# Reading a nanobody's interface with a cysteine methyltransferase

The starting design is a nanobody modelled against a cysteine methyltransferase from Micrococcales, possibly one domain of that protein.

Target: MGMIDEVRAIVAAIPAGSVATYGEIGRILGISPRQAGRAVSLLDEDVPTWRVVYAHGAPGPCHDGKAGALLKAEGVPFRNSHVDMTKIHANQPNNGGGVSRFPLPR

Starting nanobody: EVQLVESGGGLVQPGGSLRLSCTASGMISSILLMGWYRQAPGNQRELAATIVNGRTTIYADSVKGRFTISRDKNTVYLQMNSLKPEDTAVYYCHLLIKGGTLLLEQYWGQGTQVTVSS

Computed backbone of the complex, before any changes:
């Protein structure tokens, strides 16, 4: 079972109307945002890859540029062509990513 | 504040069964997934099984057909059948929650030893 299945699990868990960033996924899995992005690009059509965005809210390149439209249809707020990251639920803008209680043994 | 309490590990002979459980307590918001990772000595930790949104199950190829994951509210179970020496590892409960749209939070249990030995 490889990193792809771990990425699949996280992406599959993102509910409609919500987003996660490549950086958040990377921090959860101990991989770089670039590695997370490659893994997301390999996922099947049955997981909501359009809900994964760049740190400043730019939609990912998947779905022939239709990720933004999919997010808008789910009620995700936008500012111009980017998800309005300041309006996605009262988040805490000065703390990076998710909270992790690691490190795990290597 | 969020705590994961694991149980069910132990020593068992090859071909035997164990049932792991893990209960999450504390201030728990939206649970995205709960599952189990395992780590054998000298290896990196690997995903064994996880259940997403209480419905979709994902298994490592090495455990498919032998392990069954299920969830009841804040408790996740791992039924482990037909155990092999290769399943010997510390099993860690894993919880991923959504604190906000940008805030994925994960938590880990202390680990429970599973030893499969004749």
């Amino acid at each position: 079972m490889g990193m792809i299945d771990e990425v699949r699990a996280i992406v599959a868990a993102i509910p409609a109307g919500s987003v996660a960033t490549y950086g958040e996924i990377g921090r959860i899995l101990g991989i770089s945002p670039r590695q997370a992005g490659r893994a997301v690009s390999l996922l099947d059509e049955d997981v909501p890859t359009w809900r994964v965005v760049y740190a400043h809210g730019a939609p990912g390149p998947c779905h022939d540029g239709k990720a933004g439209a999919l997010l808008k249809a789910e009620g995700v707020p936008f500012r111009n062509s980017h998800v309005d990251m300041t309006k996605i639920h009262a988040n805490q803008p000065n703390n990076g990513g998710g909270v992790s209680r690691f490190p795990l043994p290597r | 504040e969020v705590q994961l309490v694991e149980s069910g590990g132990g020593l068992v002979q090859p071909g035997g069964s164990l049932r792991l459980s893990c209960t999450a307590s504390g201030m728990i918001s939206s649970i995205l997934l709960m599952g189990w990772y395992r780590q054998a000595p000298g290896n990196q930790r690997e995903l064994a099984a996880t259940i997403v949104n209480g419905r979709t199950t994902i298994y490592a190829d090495s455990v498919k057909g032998r392990f069954t994951i299920s969830r009841d509210k804040n408790t996740v179970y791992l039924q482990m059948n037909s155990l092999k020496p290769e399943d010997t590892a510390v099993y860690y409960c894993h919880l991923l929650i959504k604190g906000g749209t940008l805030l994925l939070e994960q938590y880990w249990g202390q680990g429970t030893q599973v030893t499969v030995s004749s």

Numbering runs sequentially along each chain, not by an antibody scheme. The binder's CDR1, CDR2 and framework cover the target helix bearing Glu6, Ala9 and Ala13. Its CDR3 reaches target Ser18, the helix bearing Glu24 and Ile28, and the stretch from Gln92 onward.

All structures and binding effects here are computed predictions, not measurements. Each candidate is made from, and compared with, the best design so far, called the parent.

## CDR1 and CDR2 at the Ala13 helix

In CDR1, Ile31 has no steady contact and Leu32 rests on target Ala13. Are I31F and L32S together a help, a hindrance or neither?

Prediction: A large hindrance. The candidate cannot be placed reliably. Serine may remove useful nonpolar cover, although the new phenylalanine could share the blame.

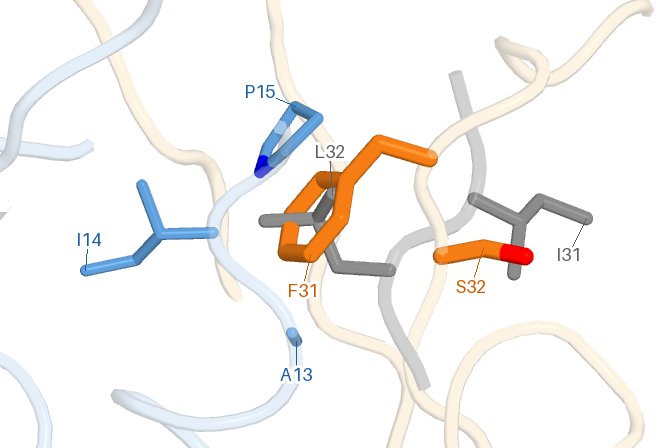
I31F and L32S near target Ala13 and Pro15, overlaid on the parent's pose, with old side chains gray, new ones orange and target residues blue. Each close-up shows one of several predicted models, with close polar atoms joined by dashes; a bond that most other predictions lack is treated as absent in the text.

L32I alters the same leucine, and V52I enlarges a CDR2 valine lying against target Ala9, Ala12 and Ala13. True or false: this candidate binds less well than the parent?

Prediction: True, far less well. No dependable pose emerges. Both changes preserve hydrophobicity, so shape probably matters on this alanine-rich surface.

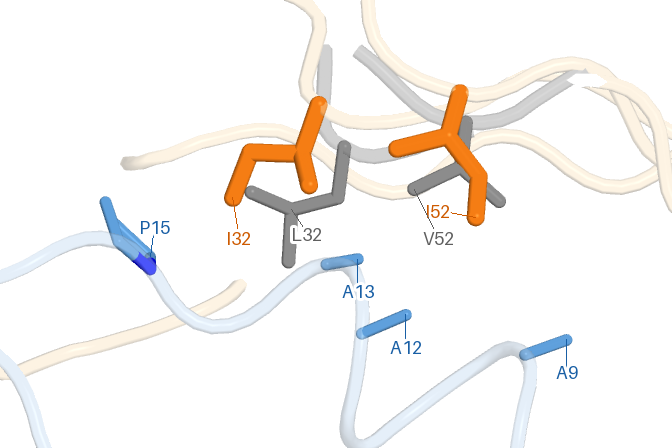
V52I and L32I beside target Ala9, Ala12, Ala13 and Pro15.

## CDR3 and its surroundings

Binder Leu102 grazes target Val19 and Glu24, and Leu103 meets Gln92. Leu104 lies against Glu24 and Ile28, with a backbone hydrogen bond to Glu24. How should L102H, L103V and L104V together rank against the parent?

Prediction: Far below it. The binding mode becomes uncertain, perhaps because valines cannot reach as far as leucines.

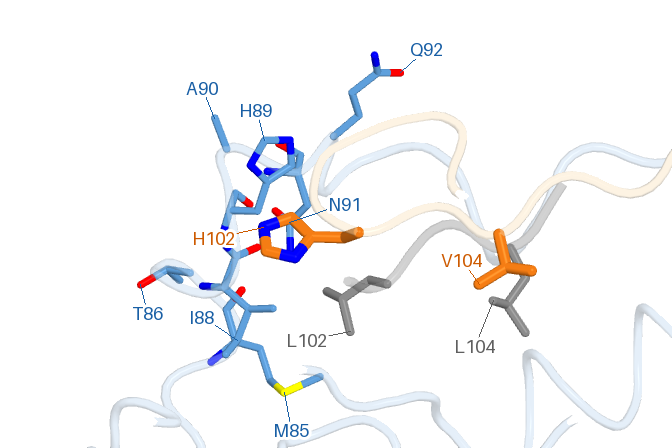
L102H and L104V overlaid on the parent's pose, with target Ile88, His89 and Gln92.

Binder Lys98 hydrogen-bonds to target Ser18, while Thr101 brushes Ser18, Val19, Ile88 and His89. Are K98Y and T101Y likely to strengthen binding?

Prediction: No, they probably weaken it. The model finds no trustworthy placement, and two bulky rings may crowd this region.

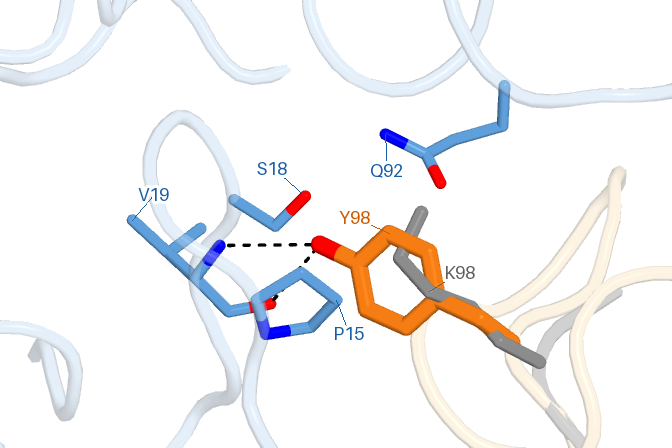
K98Y near target Pro15, Ser18, Val19 and Gln92.

Binder Tyr59 has no stable contact, Leu96 sits against target Ile10 and Ile28, and Leu103 meets Gln92. Is combining Y59F, L96I and L103I a good or bad idea?

Prediction: Bad idea; binding drops sharply. No clear pose results. Isoleucine branches closer to the backbone than leucine, which may spoil either CDR3 fit.

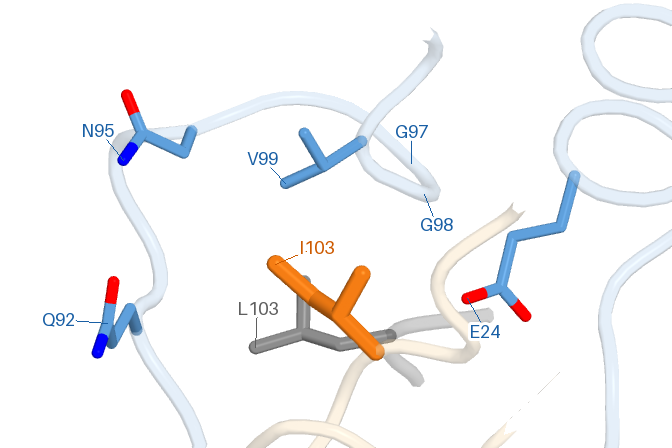
L103I overlaid on the parent's pose, near target Glu24, Gln92 and Val99.

R55G trims a CDR2 arginine with no lasting contact, and K98Q replaces the lysine bonded to target Ser18. What is your verdict: help, hindrance or neither?

Prediction: A help, and this becomes the parent. Gln98 keeps the Ser18 bond, so that bond evidently needs no charge, while Gly55 has no steady partner. The pose shifts: binder Gly100 gains a backbone-to-backbone hydrogen bond with target Asn94, and Leu103 settles against Val19 and Ala20. Either change could be responsible.

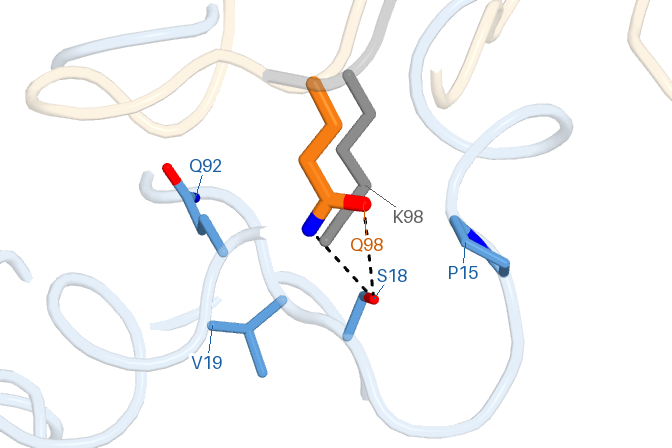
K98Q with target Pro15, Ser18, Val19 and Gln92.

## The alanine surface

Binder Leu33 leans on target Ala9, and Val52 covers Ala9, Ala12 and Ala13. True or false: L33I with V52T binds less well than the parent?

Prediction: True. Ile33 reaches Ala9, Ile10 and Ala13, but Thr52 retains only Ala13. The shifted CDR3 gains contacts with target Val19, Met85 and Ile88 while losing the Asn94 bond and Leu103's hold on Val19 and Ala20. A hydroxyl may suit the alanines poorly.

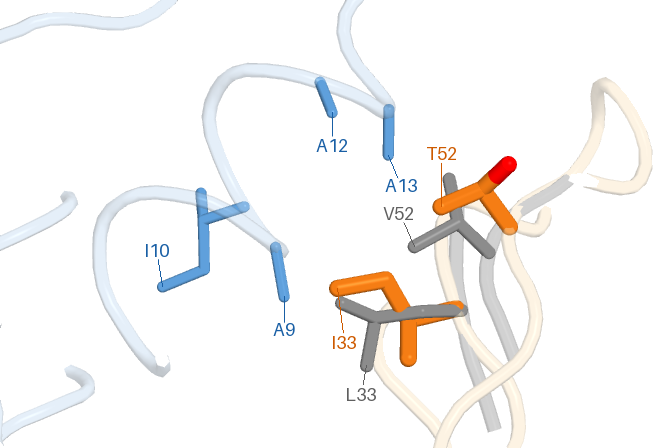
V52T and L33I against target Ala9, Ile10, Ala12 and Ala13.

## Gly100, Leu104 and their neighbours

Binder Gly100 bonds through its backbone to target Gln92 and Asn94. Leu104 nestles among Ala20, Glu24, Ile25 and Ile28, its backbone bonding to Glu24 and Arg27. Where do G100R and L104S rank, combined with V52I on the alanine surface?

Prediction: Far below the parent. The complex has no reliable arrangement. All three changes alter contact sites, so the cause is unresolved.

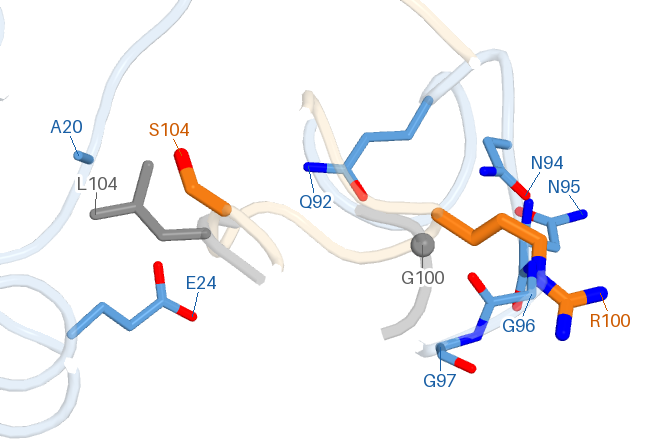
G100R and L104S overlaid on the parent's pose, with target Ala20, Glu24, Gln92 and Asn94.

G100Y and L104V revisit that bonded glycine and enclosed leucine. Are they likely to strengthen binding?

Prediction: No, they probably weaken it greatly. Placement is again uncertain. Tyrosine may obstruct the close backbone approach, and valine may underfill the leucine's site.

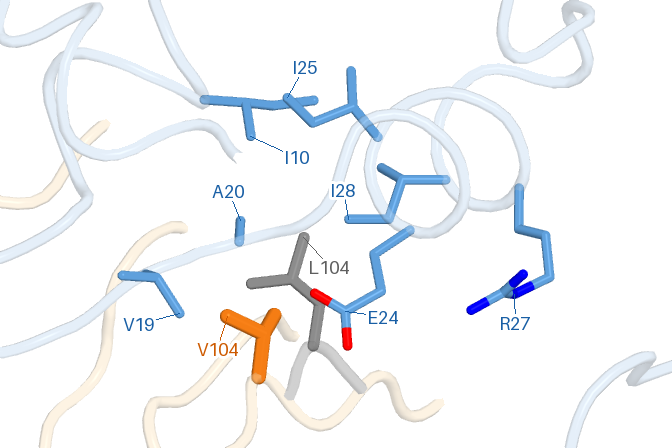
L104V among target Ala20, Glu24, Ile25 and Ile28.

G100A adds just a methyl group to that glycine, while L96I reshapes the leucine touching target Ile10 and Ile28. Good idea or bad?

Prediction: Bad idea; binding drops. In a shifted pose, Ile96 loses Ile28, and Ala100 loses both backbone bonds, only skimming His89 and Asn95. Binder Leu33 gains Ile10, but Leu103 leaves Ala20. The losses suggest that even small additions at 100 are awkward.

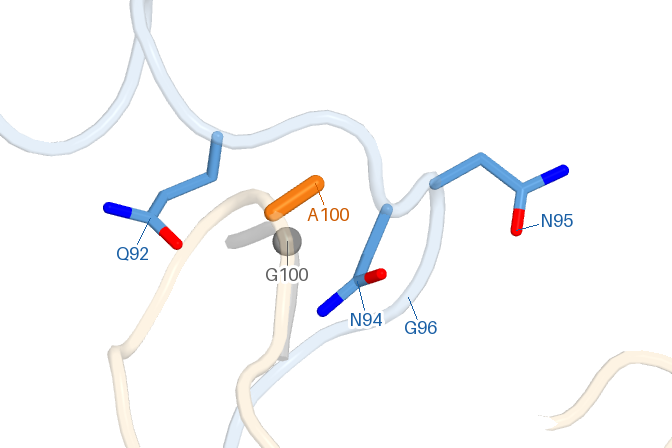
G100A beside target Gln92, Asn94, Asn95 and Gly96.

## Across the three loops

Binder Leu32 rests on target Ala13, and Glu105 lies against target Gly97. Do L32F and E105H help, hinder or do neither?

Prediction: They hinder greatly. No convincing pose remains. Either ring might fit badly where a more flexible side chain sat.

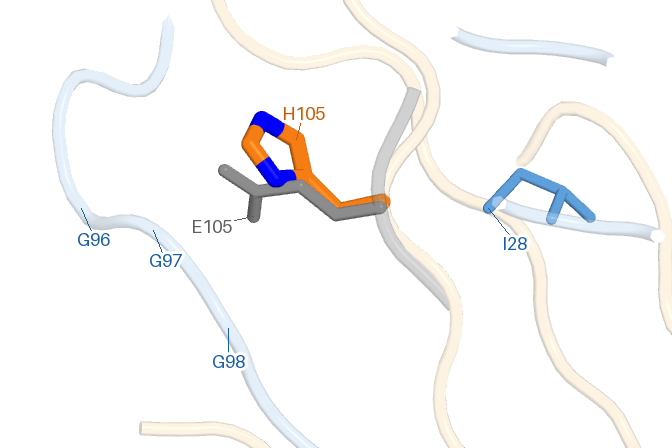
E105H overlaid on the parent's pose, near target Ile28, Gly96, Gly97 and Gly98.

Binder Ser30 grazes target Pro93, Ile58 contacts Ala9, and Gly99 makes a backbone bond to Gln92. True or false: S30L, I58V and G99F together weaken binding?

Prediction: True. Leu30 only brushes target Pro15, Val58 skims Asp5 and Ala9, and Phe99 trades the Gln92 bond for contact with Pro93. The pose shifts, gaining contacts at Ile10 and Val19 but losing the Asn94 bond and Leu103's grip on Val19 and Ala20. These losses plausibly outweigh the gains.

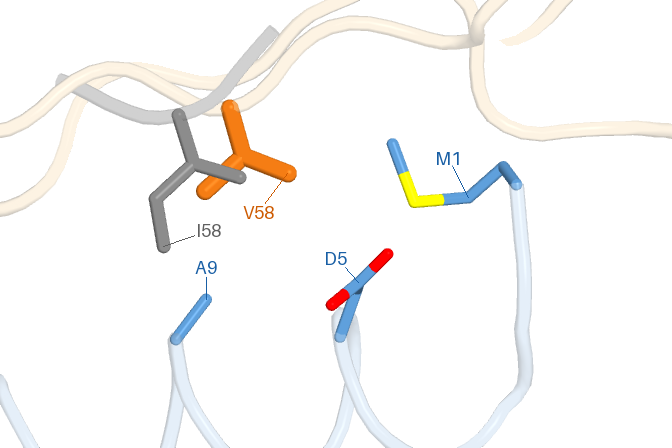
I58V near target Met1, Asp5 and Ala9.

S30R lengthens the serine near target Pro93, and L33D replaces the leucine on Ala9. How should this candidate rank?

Prediction: Far below the parent. It has no dependable pose. Aspartate is a plausible culprit, since burying charge against a nonpolar surface is costly.

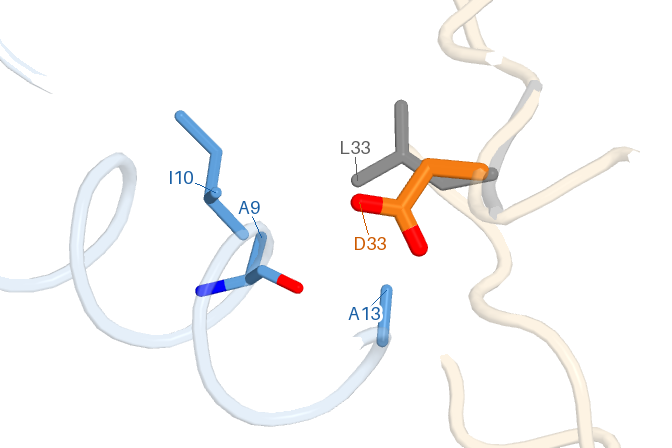
L33D overlaid on the parent's pose, beside target Ala9, Ile10 and Ala13.

S30I changes that serine again, while L104S shortens the leucine among target Ala20, Glu24, Ile25 and Ile28. Is stronger binding likely?

Prediction: No, probably much weaker binding. The model cannot settle on a placement. Every candidate replacing Leu104 so far has fared badly, suggesting that its bulk matters.

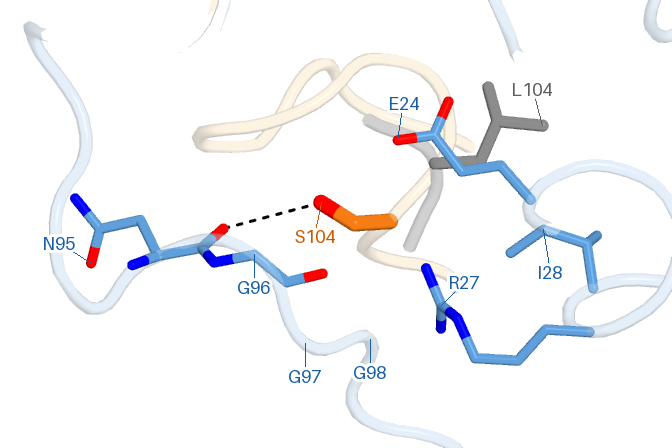
L104S with target Glu24, Arg27, Ile28 and Gly97.

Binder Ile97 lightly touches target Asn94, and Leu102 brushes Glu24, Arg27 and Gln92. Are I97L and L102R a good or bad idea?

Prediction: Neither, really; binding holds about steady and the parent stays. Leu97 has no steady contact, and Arg102 approaches the like-charged target Arg101. As the pose shifts, binder Leu47 gains Asp5, Val52 loses Ala9, and the Asn94 bond disappears. These contacts do not explain the even result.

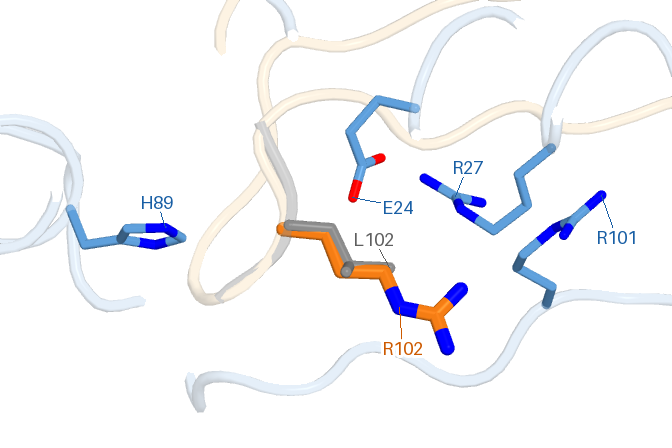
L102R near target Glu24, Arg27, His89 and Arg101.

Binder Leu103 touches target Val19, Ala20, Glu24, Ile88 and His89, with a backbone bond to Glu24. Leu96 meets Ile10 and Ile28, and Glu105 meets Gly97. What is your verdict on L96I, L103Y and E105D together?

Prediction: A large hindrance. No reliable pose is found. Tyrosine may be too big for so enclosed a site, though L96I also appears only in weaker candidates.

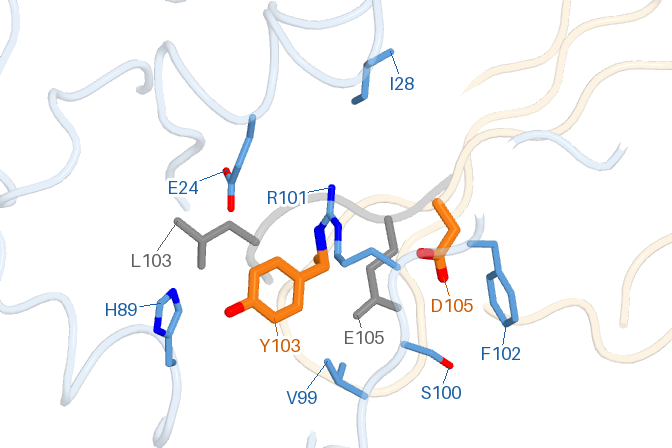
L103Y and E105D, with target Glu24, Ile28, His89 and Arg101.

## The rim and core of the interface

In CDR2, neither Thr56 nor Tyr59 has a steady target contact. True or false: T56K with Y59G binds less well than the parent?

Prediction: False; it binds better and becomes the parent. Lys56 forms a salt bridge with target Asp46, and Gly59 grazes Asp5. Binder Leu47 gains Asp5, and Thr101 touches and hydrogen-bonds to Ile88, while Leu103 loses Val19 and Ala20. The charge pair is an attractive explanation, but neither change is tested alone.

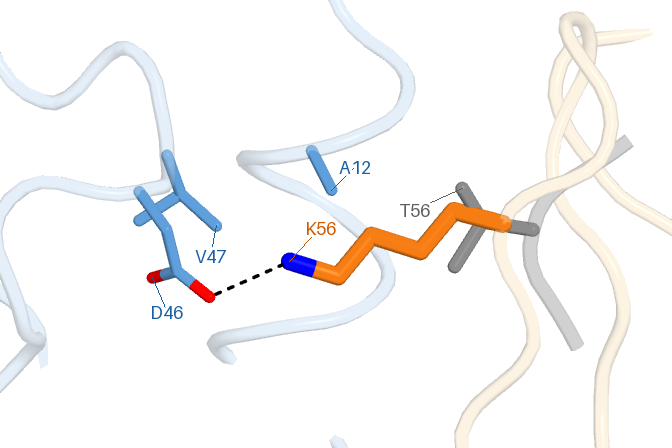
T56K with target Ala12, Asp46 and Val47.

In this parent, Ser30 and Tyr107 lack steady contacts, and Leu102 lies against target Val19, Met85 and Ile88. Where do S30R, L102F and Y107F together rank?

Prediction: Above the parent, which this candidate replaces. Arg30 rests on target Pro15, Phe102 lies against Glu24 and Arg27, and Phe107 grazes Gly97. Binder Leu32 gains Pro15 and Leu103 gains His89, though Thr101 loses its Ile88 bond. Broader packing may explain the gain. Arg30's presence here also points toward L33D as the trouble in their earlier pairing.

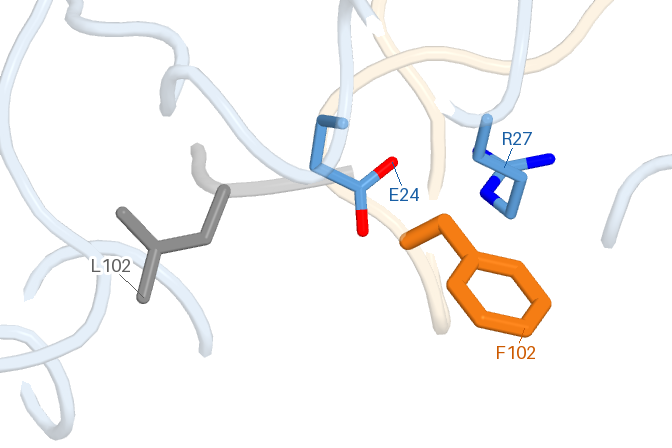
L102F beside target Glu24 and Arg27, with the old binder overlaid on the new pose.

Binder Leu32 now contacts target Pro15. Leu104 still sits among Ala20, Glu24, Ile25 and Ile28, its backbone bonded to Arg27. Are L32K and L104Q likely to strengthen binding?

Prediction: No, they probably weaken it severely, and the parent stays. The pose becomes uncertain, plausibly because both changes put polar groups on largely nonpolar patches.

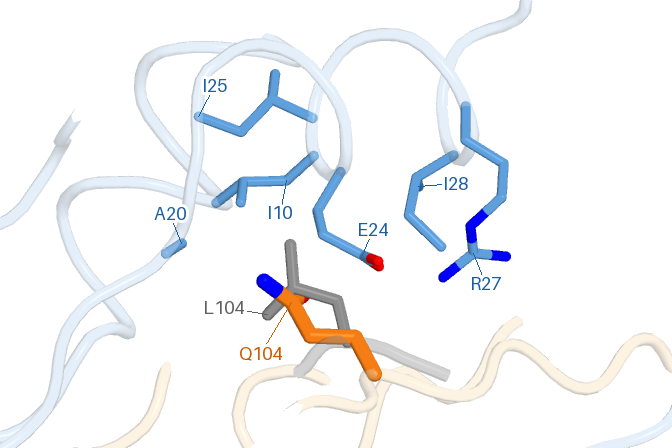
L104Q overlaid on the parent's pose, among target Ala20, Glu24, Ile25 and Ile28.

## What this target wants from a binder

The best design carries S30R, R55G, T56K, Y59G, K98Q, L102F and Y107F. Its interface is confidently modelled, and it is predicted to bind far better than the start.

Final nanobody: EVQLVESGGGLVQPGGSLRLSCTASGMISRILLMGWYRQAPGNQRELAATIVNGGKTIGADSVKGRFTISRDKNTVYLQMNSLKPEDTAVYYCHLLIQGGTFLLEQFWGQGTQVTVSS

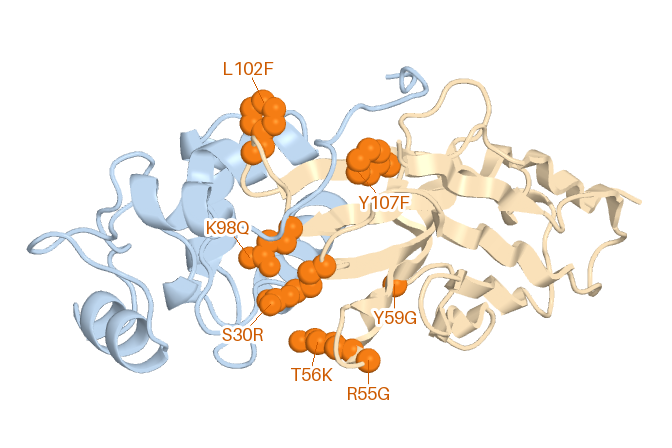
The final complex, with the target pale blue, the binder pale orange and side chains that differ from the start as orange spheres.

The predictions favor a closely fitted nonpolar core. Binder Leu32 covers target Pro15, Leu33 and Ile58 meet Ala9, and Val52 covers Ala12 and Ala13. In CDR3, Leu96 touches Ile10 and Ile28, Leu103 spans Val19 to His89, and Leu104 fills the site among Ala20, Ile25 and Ile28. Every candidate altering one of these is predicted weaker, although changes always come in groups, leaving individual effects inferred.

Around that core, the predictions favor binder Gln98 bonding to target Ser18, Lys56 pairing with Asp46, Arg30 against Pro15, and Phe102 against Glu24 and Arg27. The untested hydrogen bonds from binder Tyr37 to target Glu6 and from Gln106 to Ile28 are also present in the best design.

They favor keeping the binder's glycines at 99 and 100, and avoiding polar, shortened, enlarged or differently branched replacements in the core. The predicted gains come from changes around the rim that leave the core side chains in place.